The target was small ribosomal subunit protein bS16 from Parafilimonas.

Target sequence: MAVKIRLQRHGSKKRPFYFIVIADARAPRDGKFIQKIGTYNPLTVPATIQLDRQKALEWLHKGAEPTDTVRRILSFKGVLYLKHLLRGVKLGLFDEAAAMQKFQKWHEEHEVHVKRRSDEHKRARIAARPQPAARKAQAPDSTEA

Starting minibinder sequence: MKFLSKEAIQEFYDIQHELMKAFMAAFDEAFLAAFEADFEDDDDDEHHEFTEELYEFEEFFDKFDKREDAVEELYEASQ

Co-folded model of the target and the binder:
Amino acid sequence: MAVKIRLQRHGSKKRPFYFIVIADARAPRDGKFIQKIGTYNPLTVPATIQLDRQKALEWLHKGAEPTDTVRRILSFKGVLYLKHLLRGVKLGLFDEAAAMQKFQKWHEEHEVHVKRRSDEHKRARIAARPQPAARKAQAPDSTEA
Amino acid sequence: MKFLSKEAIQEFYDIQHELMKAFMAAFDEAFLAAFEADFEDDDDDEHHEFTEELYEFEEFFDKFDKREDAVEELYEASQ
Repeated sequence: MAVKIRLQRHGSKKRPFYFIVIADARAPRDGKFIQKIGTYNPLTVPATIQLDRQKALEWLHKGAEPTDTVRRILSFKGVLYLKHLLRGVKLGLFDEAAAMQKFQKWHEEHEVHVKRRSDEHKRARIAARPQPAARKAQAPDSTEA
Repeated sequence: MKFLSKEAIQEFYDIQHELMKAFMAAFDEAFLAAFEADFEDDDDDEHHEFTEELYEFEEFFDKFDKREDAVEELYEASQ
């Protein structure tokens, strides 16, 4: 039985929200799934990704095949990095506590980078939309008689 | 007969570790740009087009995993 890790779309046409799910490859995309392991909300800035990293790793070990979009999410949330660190433990190079310290350091630096990028994007978006003063200057005052 | 010393495993892992860090740093920029675009245009996530840059990233991780799997198999066989 082929098992996939994929996004299941929720929300409306212009306001998507996704579950990150483990599902049988033959199941309809938006149908029954085996387990929900996270969510992805693209509407927040930065986009909000909630993911149970341990469950994701367990399913990857069992041979679950992520879609290309989910593989991006797994990399971004550090699942692939954590897998690499745990490989170092299995190879006898350091213990699990050291691996988790390395992961925590990466996670803290990653969150700072994501926030910086999000703040830059938010400022660019605000600067690009019509401002109330600019809008009033361009549009006649139609609310006045 | 191939012999896997602790030093050889450590050197292999250190090289892989630096590759992983470099690619994750580059990936963050591509990932954030792709999700910003998806957010604006997407009705169906199964049909997302990957840029050529993101396909290179996926190829990298596939090869990365295969190298680590191979070394792990040799290590376990030598125990």

All structures and effects described here came from computational predictions, assessed at the binding interface rather than measured.

## Variant 1: positions 13 and 31

The binder's tyrosine 13 was mutated to arginine and phenylalanine 31 to isoleucine, both in its first helix. Tyr13 had hydrogen-bonded to target His84 and packed against His84, Gly88, Leu93 and Phe94. Phe31 had rested on target Ile49, Arg72, Ile73 and Phe76.

Against the parent (the best design so far, here the starting one), predicted binding was judged far worse. No reliable pose emerged. Removing two rings from largely nonpolar patches probably cost packing, though neither mutation could be blamed alone.

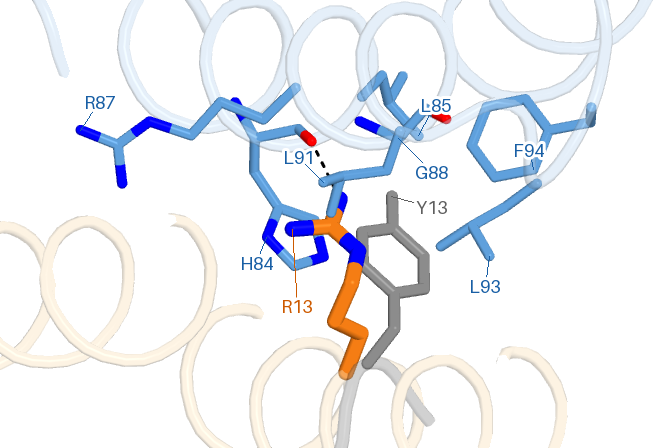
Tyrosine 13 to arginine near target His84, Leu93 and Phe94, with the old side chain gray, the new one orange and target residues blue. Here and below, any dashes link polar atoms that lie close in one sampled model; the description keeps to bonds found in a majority of the models.

## Variant 2: positions 46 and 69

In the binder's second helix, glutamate 46 became lysine and aspartate 69 became tyrosine. Glu46 had no stable partner, while Asp69 had formed a salt bridge with target Arg87.

The verdict on predicted binding was neutral, and the parent stayed. Lys46 found no partner and Tyr69 only grazed Arg87. Binder Asp65 took up a bridge to that arginine, perhaps making Asp69 dispensable.

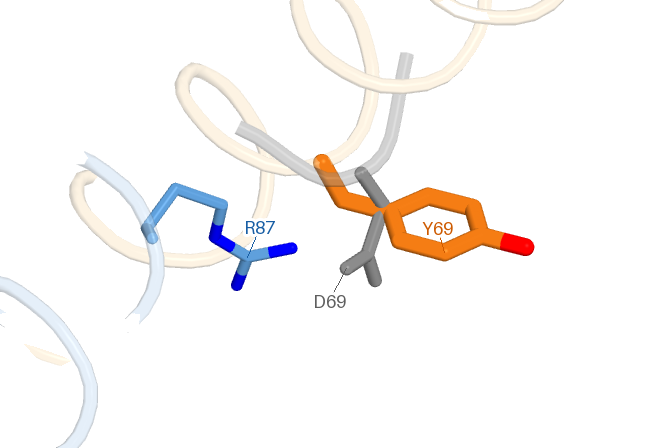
Aspartate 69 to tyrosine, with target Arg87.

## Variant 3: positions 13, 17 and 57

Binder tyrosine 13 became histidine, histidine 17 isoleucine, and phenylalanine 57 threonine. Beside Tyr13's pocket, His17 had touched target Tyr81 and hydrogen-bonded to His84. Phe57 had covered target Ser75.

This binder was predicted to underperform the parent by a wide margin. His13 kept the tyrosine's partners, but Ile17 lay against target His84 and Leu85 without a hydrogen bond, and Thr57 met target Arg72 instead of Ser75. Smaller side chains may have filled the interface less well.

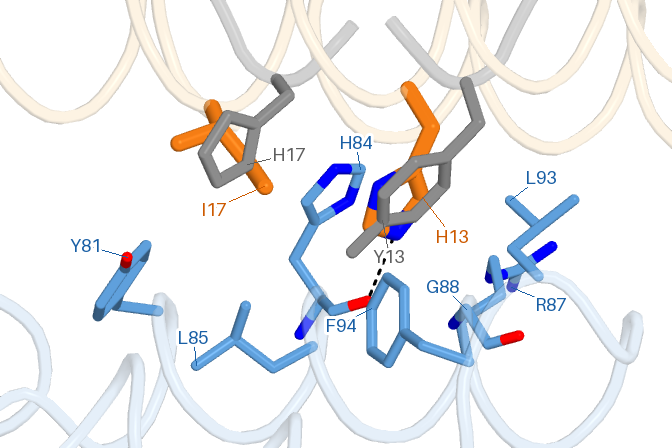
Tyrosine 13 to histidine and histidine 17 to isoleucine, with target Tyr81, His84 and Leu85.

## Variant 4: positions 44, 58 and 68

Binder aspartate 44 and glutamate 58 each became tyrosine, and glutamate 68 became glutamine. These acids had paired with target Arg29, Arg71 and Arg87, respectively, and Glu68 had also hydrogen-bonded to target His84.

The mutations were expected to lower affinity sharply. Tyr44 hydrogen-bonded to target Thr69 and Tyr58 to Arg71, while Gln68 merely leaned on Arg87. Neutral groups apparently could not replace three salt bridges on this basic surface.

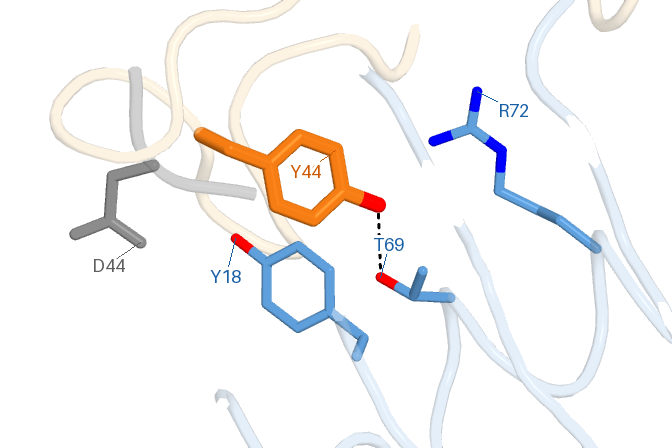
Aspartate 44 to tyrosine near target Tyr18, Thr69 and Arg72, with the old binder laid onto the new pose.

## Variant 5: positions 46, 61 and 75

Binder glutamate 46 became valine, phenylalanine 61 histidine, and tyrosine 75 methionine. Glu46 had been unpartnered, Phe61 had touched target Leu80, and Tyr75 target Leu91.

Predicted binding persisted essentially unchanged, so the parent was retained. Although the pose moved, His61 and Met75 reached the same leucines and Val46 remained free. These contacts seemed to tolerate other side chains of substantial size.

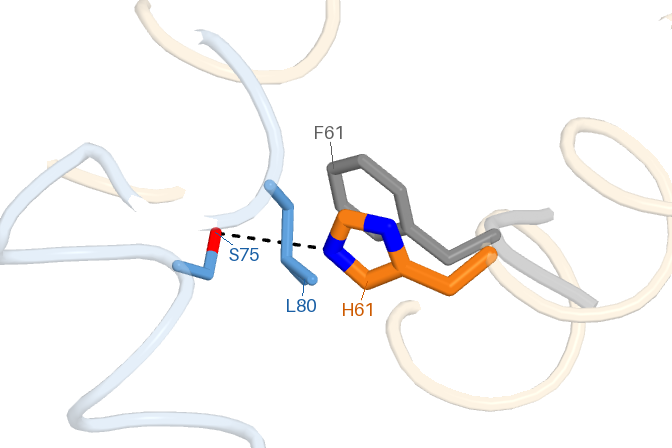
Phenylalanine 61 to histidine, with target Ser75 and Leu80.

## Variant 6: positions 27, 45 and 68

Binder phenylalanine 27 became histidine, aspartate 45 glutamate, and glutamate 68 aspartate. Phe27 had spanned target Arg72, Ser75 and Phe76, Asp45 had paired with target Arg29, and Glu68 had held target His84 and Arg87.

These mutations were predicted to disfavor binding. Asp68 preserved its partners, but His27 kept only Arg72, and Glu45 gave up the bridge and just brushed target Arg9. The reduced packing or the lost bridge was the likelier cause.

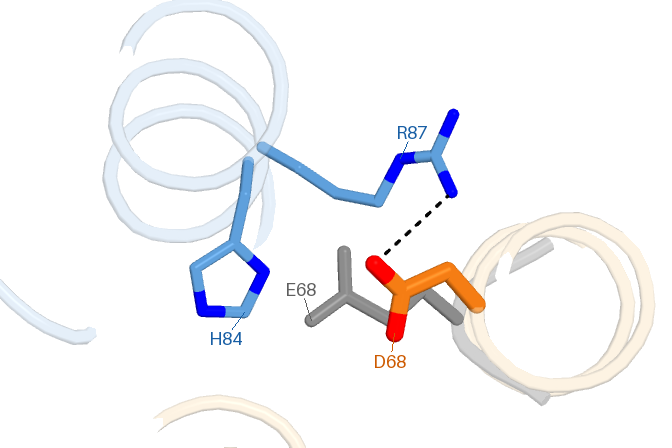
Glutamate 68 to aspartate, with target His84 and Arg87.

## Variant 7: positions 13, 39 and 50

Binder tyrosine 13 became threonine, phenylalanine 39 valine, and phenylalanine 50 tyrosine. Tyr13 had filled the pocket by target His84, Phe39 had skimmed target Pro42, and Phe50 had touched target Asp68 and Arg72.

Compared with the parent, modelled binding was judged much worse. The pose shifted, Thr13 reached only target Leu93, and the other two made no lasting contact. Threonine was probably too short for the pocket.

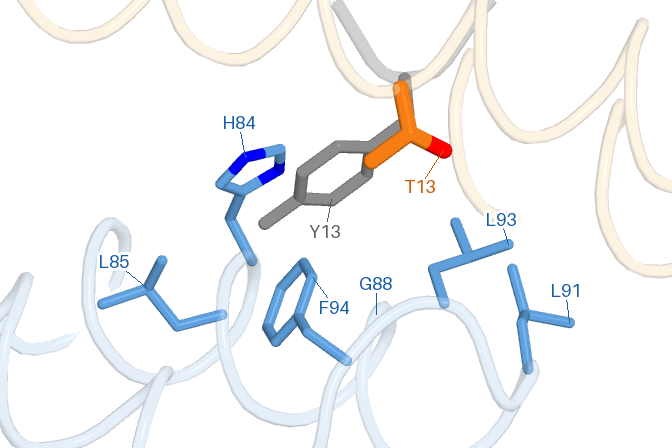
Tyrosine 13 to threonine, with target His84, Gly88, Leu93 and Phe94.

## Variant 8: positions 29, 68 and 72

Three binder glutamates changed: 29 to aspartate, 68 to glutamine and 72 to lysine. Glu29 had paired with target Arg117, Glu68 with Arg87, and Glu72 with both Arg87 and Lys90.

The predicted verdict was strongly unfavorable. Asp29 kept its bridge and added a hydrogen bond to target His113. In a shifted pose, Gln68 and Lys72 lost their bridges and settled against target Leu91, with Lys72 also beside Lys90. Replacing attraction with like charge plausibly hurt.

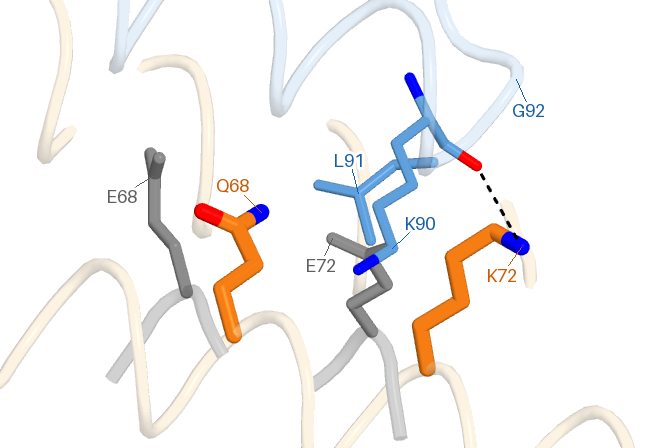
Glutamate 72 to lysine and glutamate 68 to glutamine near target Lys90 and Leu91, with the old binder laid onto the new pose.

## Variant 9: positions 13, 35 and 50

Binder tyrosine 13 became methionine, phenylalanine 35 glutamate, and phenylalanine 50 leucine. Tyr13 had hydrogen-bonded to target His84, Phe35 had packed on target Tyr40 and Ile73, and Phe50 on target Asp68 and Arg72.

This binder was predicted to match the parent and was not adopted. Met13 lay against target Arg87, Leu91 and Leu93, Glu35 hydrogen-bonded to Tyr40, and Leu50 was free. A long nonpolar chain may have partly replaced tyrosine, or the other mutations may have masked a loss.

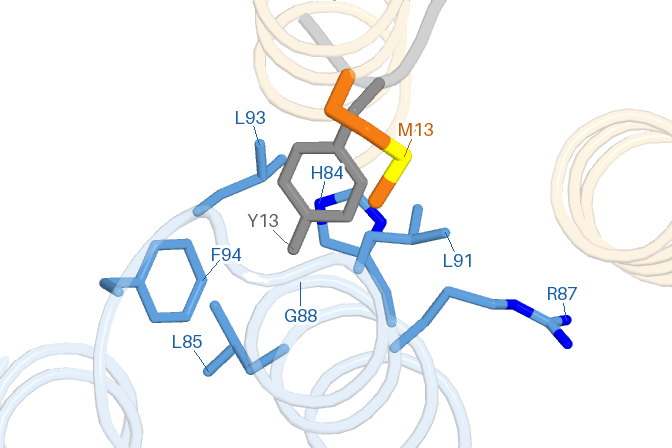
Tyrosine 13 to methionine, with target His84, Arg87, Leu91 and Leu93.

## Variant 10: positions 21 and 35

Binder lysine 21 became leucine and phenylalanine 35 became glutamate. Lys21 had lacked a stable contact, while Phe35 had lain on target Tyr40 and Ile73.

The pair was expected to raise affinity, and this variant became the parent. Leu21 packed against target Tyr81, Glu35 hydrogen-bonded to Tyr40 and touched target Ala47, and binder Met20 reached target Leu80. Leucine suited an aromatic face and glutamate a tyrosine hydroxyl, so either could have helped.

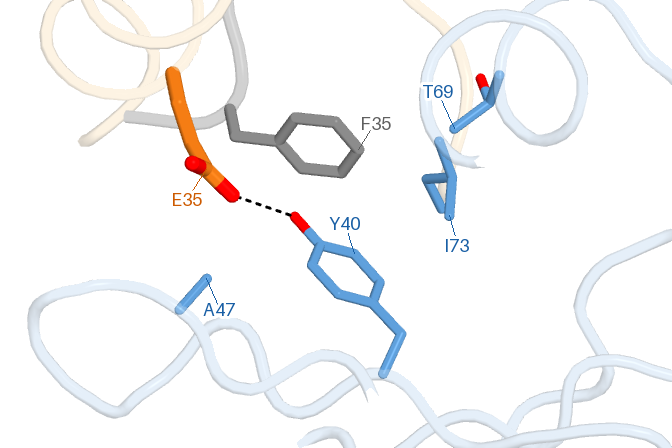
Phenylalanine 35 to glutamate, with target Tyr40, Ala47 and Ile73.

## Variant 11: positions 31, 39 and 61

Three binder phenylalanines changed: 31 to arginine, 39 to glutamine and 61 to methionine. Phe31 had touched target Arg72 and Phe76, Phe39 nothing consistently, and Phe61 target Ser75 and Leu80.

Relative to the new parent, predicted binding deteriorated. Arg31 kept only Phe76 and Met61 only Leu80, although Gln39 gained target Val45 and Arg125. As in variant 1, losing the ring at 31 may have weakened central packing.

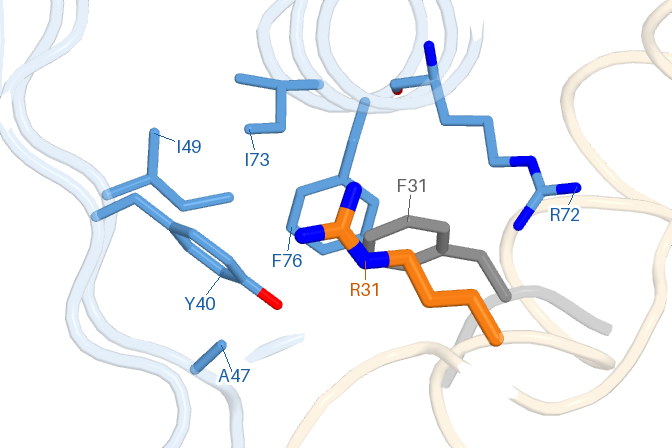
Phenylalanine 31 to arginine, with target Arg72, Ile73 and Phe76.

## Variant 12: positions 32, 42 and 68

Binder leucine 32 became glutamate, aspartate 42 in the connecting loop isoleucine, and glutamate 68 leucine. Leu32 had packed on target Phe76 and Arg117, Asp42 had been free, and Glu68 had held target His84 and Arg87.

The combination was computed to disfavor binding. Glu32 added a bridge to Arg117, and Ile42 nestled among target Leu7, Tyr18, Tyr40 and Thr69. However, the pose moved and Leu68 touched only target Leu91. The new contacts apparently did not repay the losses around Glu68 and binder Phe27, which left target Arg72 and Ser75.

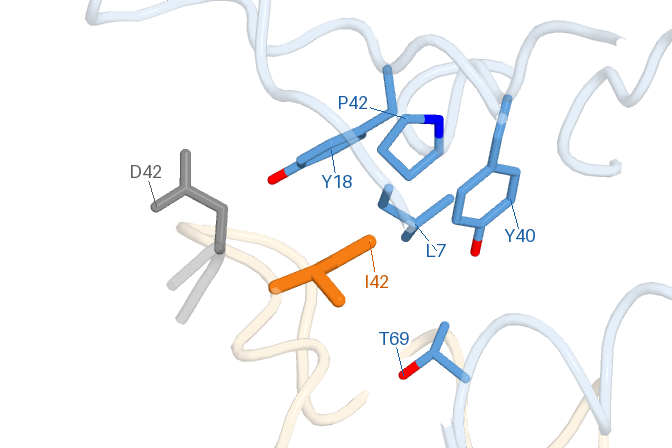
Aspartate 42 to isoleucine near target Leu7, Tyr18, Tyr40 and Thr69, with the old binder laid onto the new pose.

## Variant 13: positions 29, 39 and 69

Binder glutamate 29 became aspartate, phenylalanine 39 arginine, and aspartate 69 glutamate. Glu29 had engaged target His113 and Arg117, Phe39 had no regular partner, and Asp69 had paired with target Arg87.

Predicted binding was judged better than the parent's, and all three mutations were carried forward. Asp29 kept only His113 and Glu69 scarcely met Arg87. Arg39 hydrogen-bonded to the backbone of target Pro42 and Thr44 and packed on Val45. Its long reach to that loop possibly outweighed the two lost bridges.

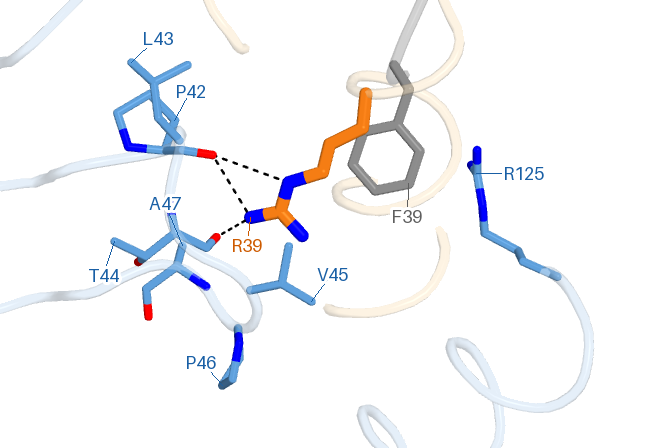
Phenylalanine 39 to arginine, with target Pro42, Thr44 and Val45.

## Variant 14: positions 21, 48 and 65

Binder leucine 21 became tyrosine, and histidine 48 and aspartate 65 each became tryptophan. Leu21 had touched target Tyr81, His48 target Tyr40 and Pro42, and Asp65 had bridged target Lys83 and Arg87.

The verdict on modelled binding was unfavorable. Tyr21 added target Trp106 and Glu109, Trp48 moved to target Thr69 and Arg72, and Trp65 covered target Leu80, Lys83 and His84. Extra bulk seemingly did not make up for two salt bridges.

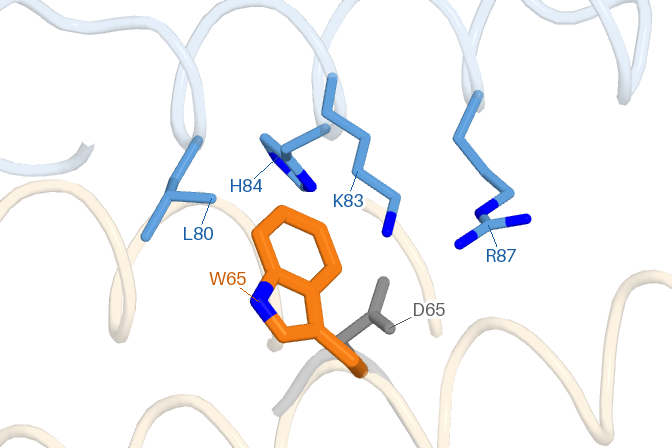
Aspartate 65 to tryptophan, with target Leu80, Lys83, His84 and Arg87.

## Variant 15: positions 16 and 17

Binder glutamine 16 became asparagine and histidine 17 became glutamate. Gln16 had grazed target His84, while His17 had hydrogen-bonded to it and packed on target Tyr81.

This binder was predicted to underperform the parent. Asn16 remained marginal, and Glu17 hydrogen-bonded to Tyr81 and paired with target Lys102. As with isoleucine earlier, the bond from position 17 to His84 vanished, which may have mattered more than the gains.

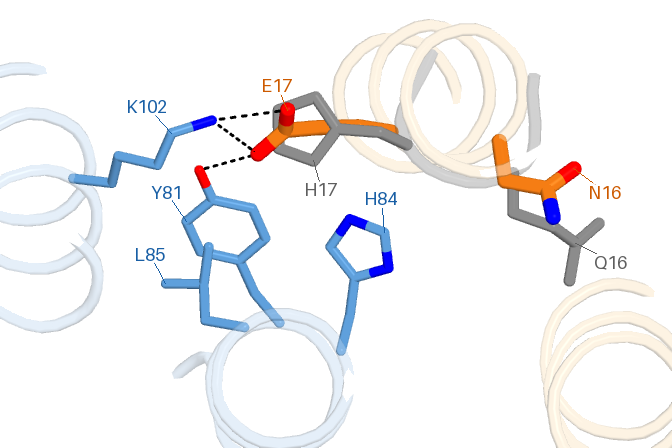
Histidine 17 to glutamate and glutamine 16 to asparagine, with target Tyr81, His84 and Lys102.

## Variant 16: positions 28, 50 and 51

Binder aspartate 28 became alanine, and phenylalanine 50 and threonine 51 each became leucine. Asp28 had touched target Phe76 and hydrogen-bonded to His110, Phe50 had rested on target Arg72, and Thr51 had been free.

The mutations were expected to raise affinity, giving a new parent. Ala28 kept Phe76, Leu50 had no partner, and Leu51 just brushed Arg72. These contacts did not explain the gain. Removing a charge beside Phe76 may have helped, as may new contacts from binder Glu40 to target His121 and Arg125.

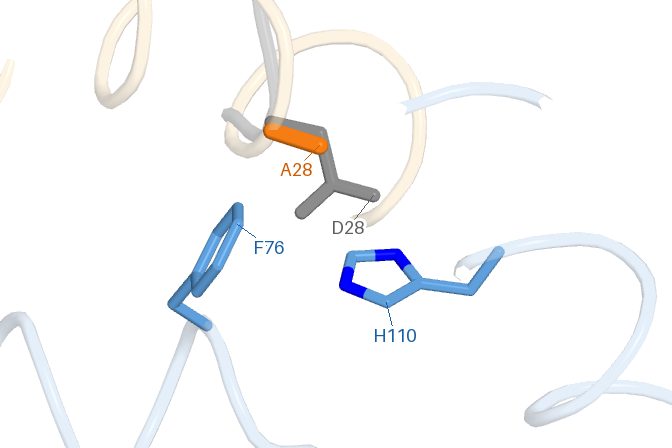
Aspartate 28 to alanine, with target Phe76 and His110.

## Variant 17: positions 21, 54 and 72

Binder leucine 21 became arginine, leucine 54 tyrosine, and glutamate 72 lysine. Leu21 had packed on target Tyr81 and Leu54 on target Arg72, while Glu72 had bridged target Arg87 and Lys90.

Predicted binding deteriorated greatly. Arg21 kept Tyr81 and paired with target Glu109, and Tyr54 moved to target Leu80. Lys72 lost all steady contact, as did binder Phe61 with Leu80 and Phe64 with target His84. Charge reversal at 72 again seemed a likely contributor.

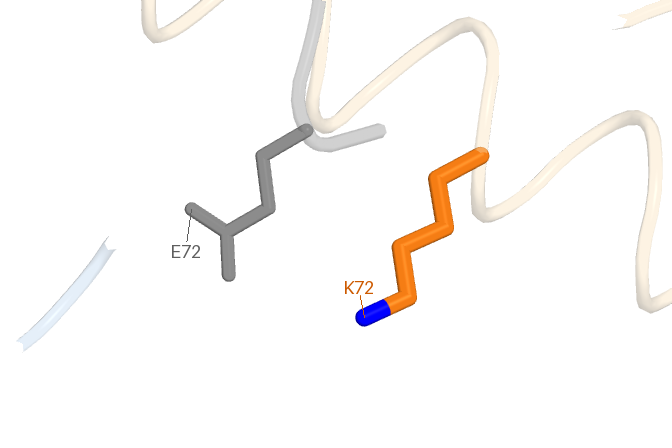
Glutamate 72 to lysine, with the old binder laid onto the new pose and no target residue near enough to draw.

## What the predictions favored

The best design was variant 16, which combined the mutations of variants 10, 13 and 16. It was predicted to bind far better than the starting design, with a confidently modelled interface.

Final sequence: MKFLSKEAIQEFYDIQHELMLAFMAAFADAFLAAEEADREDDDDDEHHELLEELYEFEEFFDKFDKREEAVEELYEASQ

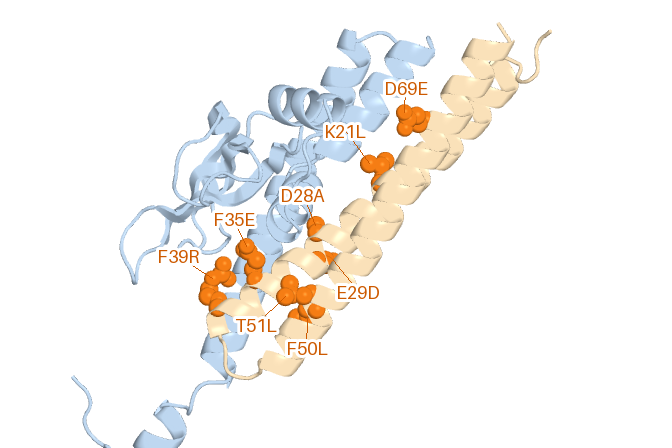
The final complex, with the target pale blue, the binder pale orange and side chains that differ from the start as orange spheres.

The predictions favored a nonpolar core along the binder's first helix. Tyr13 and His17 held target His84, Met20, Leu21 and Met24 covered target Tyr81, and Phe27, Ala28, Phe31 and Leu32 surrounded target Phe76. Position 13 seemed to need a large side chain with ample nonpolar surface, 17 a partner for His84, and 27 and 31 their phenyl rings.

Around this core, the models favored acids at binder positions 65, 68, 72 and 76, facing target Lys83, Arg87 and Lys90. At the other end, they favored binder Glu35 by target Tyr40, Arg39 by the target's Val45 loop, and Glu40 by target Arg125. Binder positions 46, 69 and 75 appeared tolerant.

Since mutations always came in groups, individual preferences remained inferences. The predictions argued against shrinking the core aromatics, neutralizing Asp65 or Glu68, putting lysine at binder position 72, and trading established salt bridges for bulk.